Interviewer: How does a nanobody grip a helical surface where greasy side chains lie among charged ones? Our target is a TfoX/Sxy family protein from a Thermoleophilia bacterium.

Target: MSPGTGAPEGMRNIGPTTAKWLTEVGIDSPERLRRVGAAEAYRMIKAWRPWDVTLILLWALEGAINDIDWIDVSPERRLELRREVDEVEPD

Starting nanobody: QVQLQESGGGLVEAGGSLRLSCLGSGLLSSILPMGWFRQAPGKEREFVASIVAATGGTNYADSVKGRFTISRDNAKNTVYLQMSSLKPEDTAVYYCAGLLGGARVVWGQGTQVTVSS

Folding the sequences together gives this model.
């Protein structure tokens, strides 16, 4: 099996930086990322590091969960994810 | 309502040690992280350390690695930050933070740590 089977770093779209951010907020395995979901994981990371986070992270997390490249997350799905993030995000 | 209350801040000489405490009240979860951040005057708040009690997982900012230790006493619902080999650049207001459901962060009011040379 490929590197990172038991850690987020081995998931598609998830490099060392994103893996560190996930671990910092308690998401330290692919199973936990799948359970939490892309929108919630994005919000958790943004809460810890608001100045470092862009929407590319949101696409990357979604793609990792579904094992597709982040660039291939569809425009319709991207809109759904943005609504999920905005609905619960305090400004 | 979840509340976090920091204590243990103060004035300490360079090279010294200090232990910060963060008492949590209300609904906190052992599977969600708690951690410490700090903010020096004129600077952005920065991450210091975090712990997930259920896994024992910890993370540290590079600037404090090897000098600071985060730990948790689940029975007391308390998180500690043991700071050693303190430097003037560690001077900041230290904030305890906890992650809640819905990706919301609860913050304490902060405790001042001042390291004199």

Designer: It has to cover the greasy patches without stranding charges away from water. All structures and binding outcomes here are computed, not measured. Numbering is sequential along each chain, with no antibody scheme, and every replacement is in the binder.

Interviewer: The first candidate is G101A, at a CDR3 glycine with no steady target contact. Predicted gain, loss or no change?

Designer: No change, so the starting design stays. Alanine finds no lasting partner either.

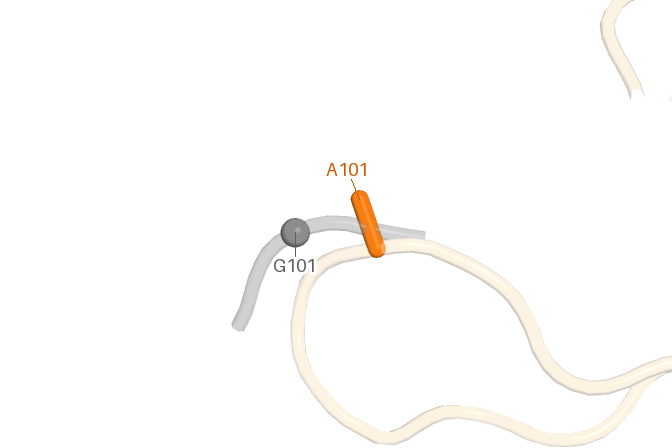
G101A, with the old side chain gray and the new one orange; target residues, blue elsewhere, are too distant to appear. Throughout, dashed lines are the polar contacts of just the one model drawn; some don't hold up in repeat predictions, and the text doesn't count them.

Interviewer: Pro33 in CDR1 rests against the target's Val25 and Trp48. What's the predicted outcome of P33V?

Designer: An improvement, and we carry it forward. Valine keeps those contacts, while binder Phe47 reaches target Trp48, binder Val52 meets target Gly26, and binder Asn59 gains a hydrogen bond to target Thr23. A compact, branched side chain may let the surrounding surface settle closer.

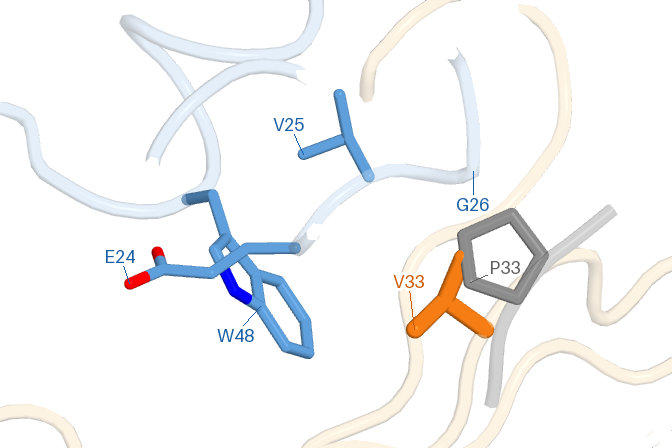
P33V beside target Glu24, Val25, Gly26 and Trp48.

Interviewer: Gly35 in CDR1 grazes target Trp48, and Arg104 in CDR3 forms a salt bridge with target Glu89. Does G35D with R104S make the modelled binder stickier?

Designer: No, far less sticky, with no reliable pose. Burying a charge or losing the salt bridge could each be responsible.

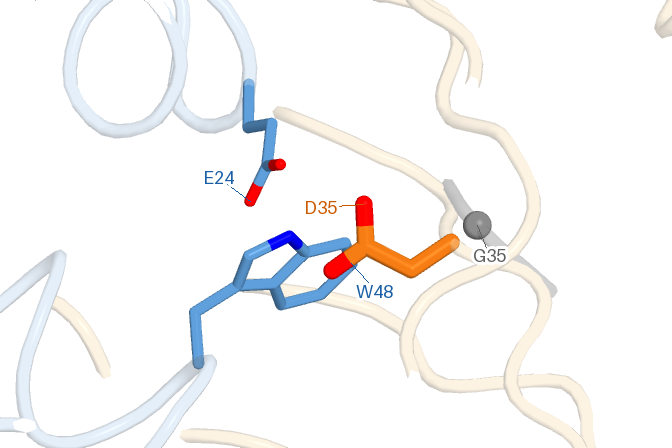
G35D near target Glu24 and Trp48, with the variant laid onto the earlier pose.

Interviewer: Leu99 in CDR3 nestles against target Val25, Met44 and Trp48. Does L99F, with R104K at that salt bridge, reduce predicted binding?

Designer: Yes, sharply, and no convincing complex emerges. Lysine keeps the charge, so I suspect crowding by phenylalanine, but the replacements aren't separated.

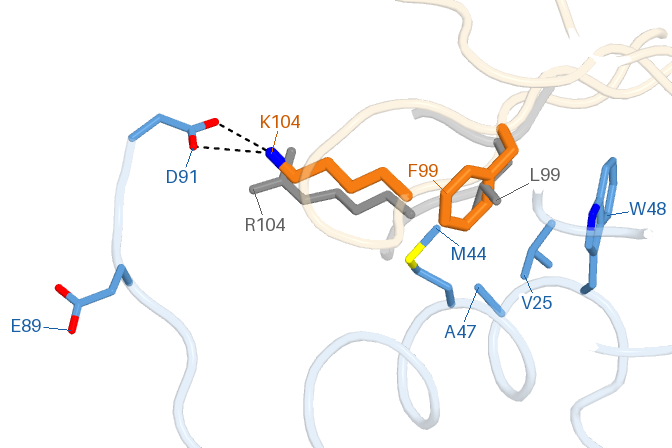
L99F and R104K with target Val25, Met44, Trp48, Glu89 and Asp91.

Interviewer: In CDR3, Gly101 has no steady partner, while Val105 touches target Ala47 and Trp48. Is G101V with V105A a predicted improvement over the best design so far?

Designer: Yes, and both are kept. Val101 still has no steady partner, and Ala105 touches only Ala47. Binder Trp107 now meets target Trp51, though binder Glu44 approaches the like charge of target Asp52. Trimming position 105 may let the framework come closer, but neither replacement can be credited alone.

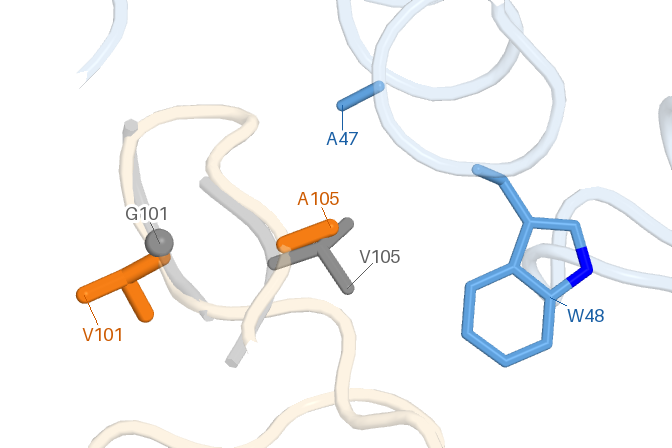
V105A and G101V with target Ala47 and Trp48.

Interviewer: Is L99P, replacing that leucine against target Val25, Met44 and Trp48, a predicted upgrade?

Designer: No, a large downgrade. Proline loses Val25 and the pose shifts. Binder Ser50 gains target Trp48, but binder Phe37 loses target Trp51, as does the backbone hydrogen bond from binder Arg45. Proline's short reach and rigid backbone probably both hurt.

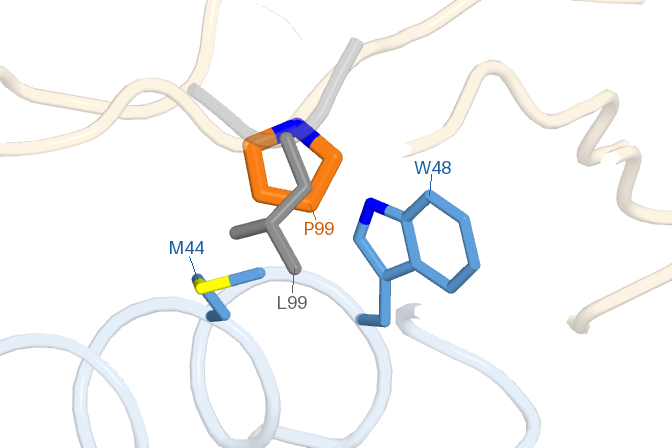
L99P near target Met44 and Trp48, with the old binder laid onto the new pose.

Interviewer: Gly98 in CDR3 just brushes target Trp48. Computed gain, loss or no change from G98Q?

Designer: Loss. Glutamine also only brushes Trp48, while binder Trp107's contact and Arg45's hydrogen bond with target Trp51 disappear. The extra bulk may disturb how the loop sits.

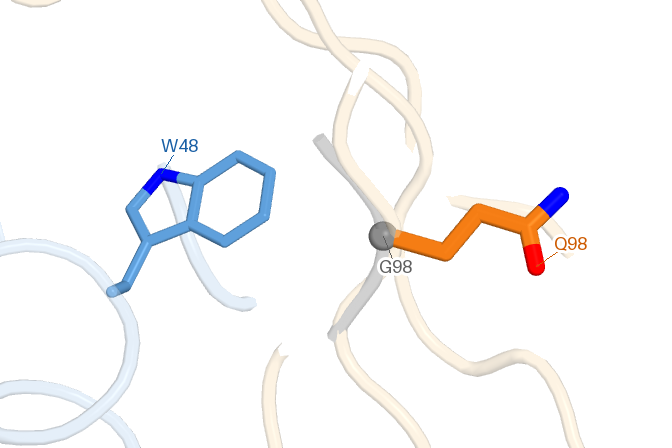
G98Q beside target Trp48.

Interviewer: Ala105 lies against target Ala47. What's the predicted outcome of A105E?

Designer: A large reduction. Glutamate still touches Ala47, but binder Phe37 and Arg45 let go of target Trp51. A long, charged side chain seems ill suited to this close, nonpolar approach.

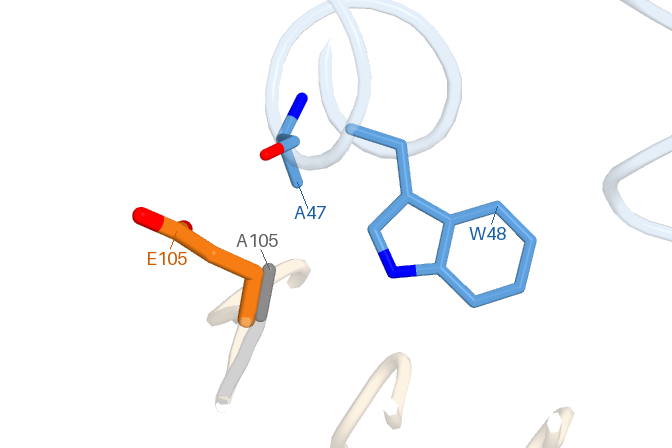
A105E near target Ala47 and Trp48.

Interviewer: Val33 contacts target Val25 and Trp48, and Gly35 skims that tryptophan. Does V33R with G35L make the modelled binder stickier?

Designer: No, much less sticky, without a dependable pose. Both add bulk and arginine adds charge, so either could spoil the fit.

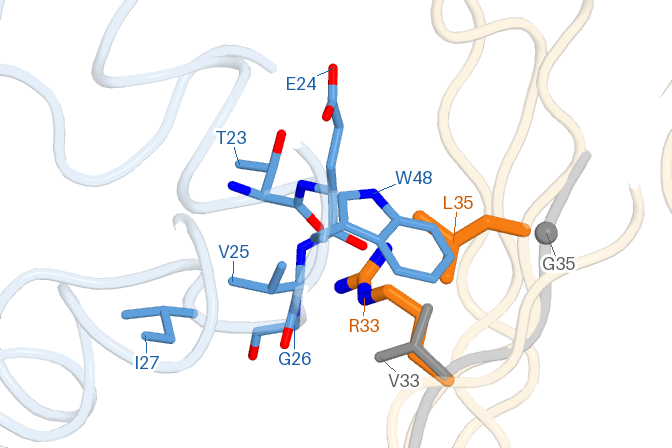
V33R and G35L near target Glu24, Val25 and Trp48, with the variant laid onto the earlier pose.

Interviewer: Does V33F alone, at that same contact with target Val25 and Trp48, reduce predicted binding?

Designer: Yes, severely, and the placement becomes uncertain. Being hydrophobic apparently isn't enough, as the ring is probably too large.

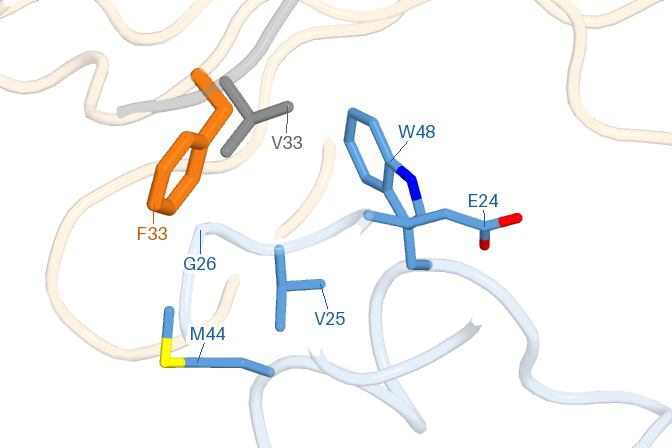
V33F among target Glu24, Val25, Met44 and Trp48.

Interviewer: In CDR2, Ser50 hydrogen-bonds to target Glu24's backbone, and Asn59 to target Thr23's backbone and side chain. Is S50Y with N59Y a predicted improvement?

Designer: No, a big step backward, with no credible pose. Tyrosines likely cannot reproduce those short-reach bonds, though the blame can't be divided.

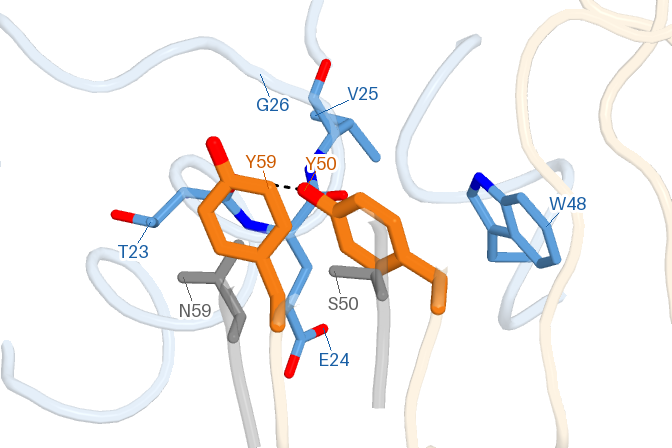
S50Y and N59Y near target Thr23, Glu24 and Trp48.

Interviewer: Is G35S alone, where glycine grazes target Trp48, a predicted upgrade?

Designer: No, a steep downgrade. Serine makes fuller contact with Trp48, but binder Phe37 and Arg45 lose target Trp51. Glycine seems to leave room for Trp48 that even serine intrudes on.

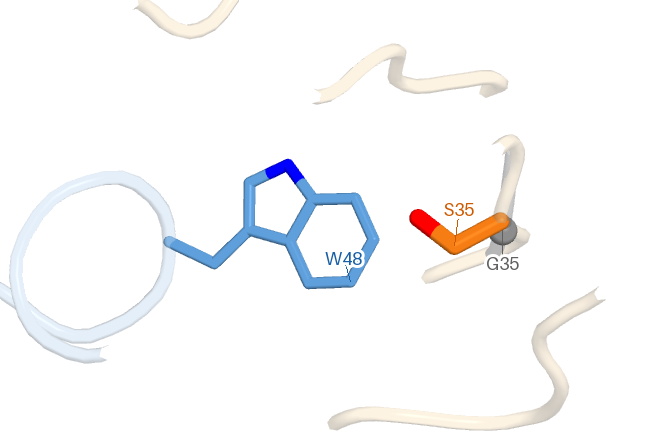
G35S beside target Trp48.

Interviewer: Val33 sits against target Val25 and Trp48, while Thr58 in CDR2 has no steady contact. Predicted gain, loss or no change from V33T with T58I?

Designer: No change, so neither is kept. Ile58 finds no steady partner. Thr33 keeps Trp48, drops Val25 and hydrogen-bonds to target Glu24's backbone. Binder Ser50 and Asn59 lose their bonds to the target backbone, and binder Phe47 moves from target Trp48 to Arg49. The trades may roughly cancel.

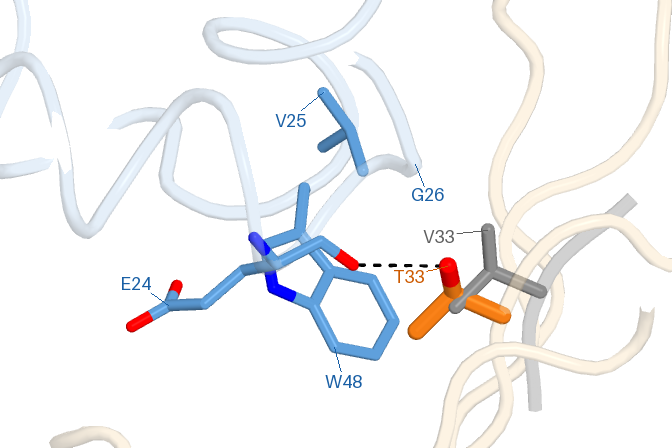
V33T with target Glu24, Val25, Gly26 and Trp48.

Interviewer: What's the predicted outcome of V33I with G35K, replacing the valine by target Val25 and Trp48 and the glycine skimming Trp48?

Designer: A large reduction, with no trustworthy pose. Since even serine is costly at 35, lysine is the likelier cause, but isoleucine isn't cleared.

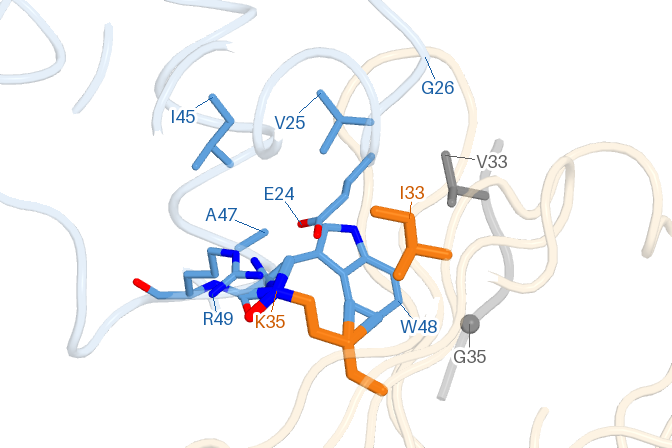
V33I and G35K near target Val25, Ala47, Trp48 and Arg49.

Interviewer: Does V33H with N59D, changing that same valine and the asparagine bonded to target Thr23, make the modelled binder stickier?

Designer: No, far less sticky, and no clear arrangement emerges. Histidine may crowd its neighbours, while aspartate cannot donate asparagine's hydrogen bonds and brings negative charge near target Glu24. Either could matter.

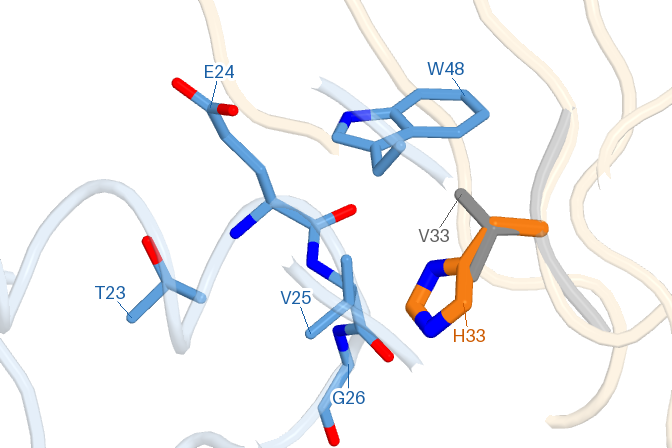
V33H near target Glu24, Val25 and Trp48, with the variant laid onto the earlier pose.

Interviewer: Does L99E, at leucine's contact with target Val25, Met44 and Trp48, reduce predicted binding?

Designer: Yes, greatly, leaving the pose unresolved. A carboxylate would probably shed water there without finding a compensating partner.

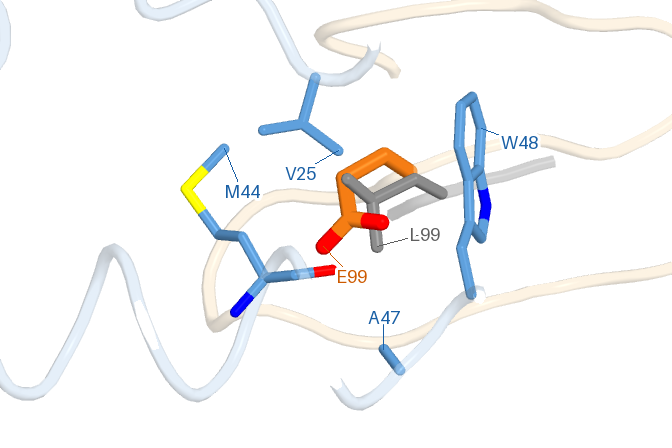
L99E among target Val25, Met44, Ala47 and Trp48.

Interviewer: Is N59H alone, replacing the asparagine hydrogen-bonded to target Thr23, a predicted improvement?

Designer: No, a step backward. Histidine only brushes target Thr23 and Glu24, and the bonds vanish. The amide's geometry seems to matter beyond simple polarity.

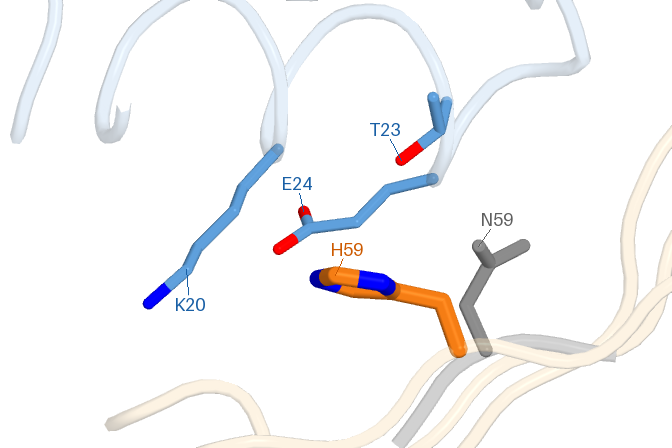
N59H near target Lys20, Thr23 and Glu24.

Interviewer: Met34 in CDR1 has only glancing contact with target Trp48. Is M34F a predicted upgrade?

Designer: No, a large downgrade. Its own contact stays marginal, so that doesn't explain the result. Binder Ser50 and Trp107 gain target Trp48, while Phe47 loses it, and binder Phe37's contact and Arg45's hydrogen bond with target Trp51 go. This position usually faces a nanobody's core, so the ring may distort the binding face.

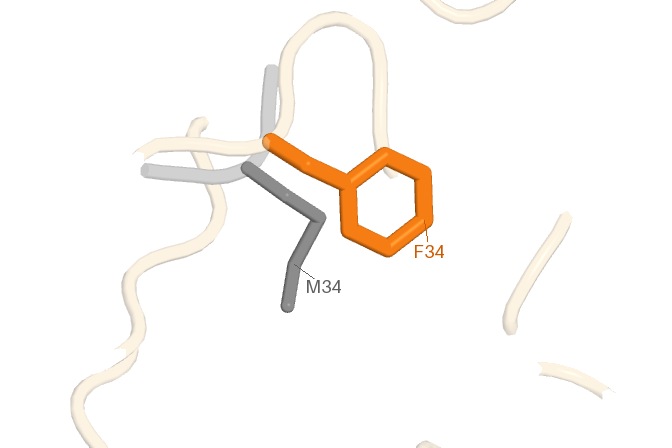
M34F, with no target residue near enough to be drawn.

Interviewer: Which design comes out best overall?

Designer: The one carrying P33V, G101V and V105A. It is predicted to bind far better than the start, with moderate confidence in its interface.

Final sequence: QVQLQESGGGLVEAGGSLRLSCLGSGLLSSILVMGWFRQAPGKEREFVASIVAATGGTNYADSVKGRFTISRDNAKNTVYLQMSSLKPEDTAVYYCAGLLVGARAVWGQGTQVTVSS

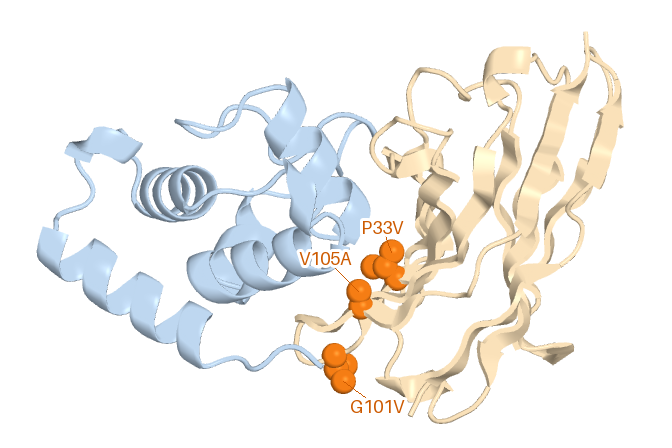
The final complex, target pale blue and binder pale orange, with side chains that differ from the start as orange spheres.

Interviewer: So what does this target want from a binder?

Designer: The predictions favor a close, nonpolar fit around target Trp48, supplied by binder Val33, Phe37, Phe47, Ala97 and Leu99, with that leucine also covering target Val25 and Met44. Binder Phe37, Arg45 and Trp107 hold target Trp51, and several weaker candidates lose part of that grip. Short polar side chains, binder Ser50 and Asn59, suit target Glu24's backbone and Thr23.

On the binder, the predictions also favor a compact, branched residue at 33, methionine at 34, glycine at 35 and 98, and a small nonpolar residue at 105. They argue against a bulky ring at 33 or 34, histidine at 59, proline at 99, and negative charge at 99 or 105.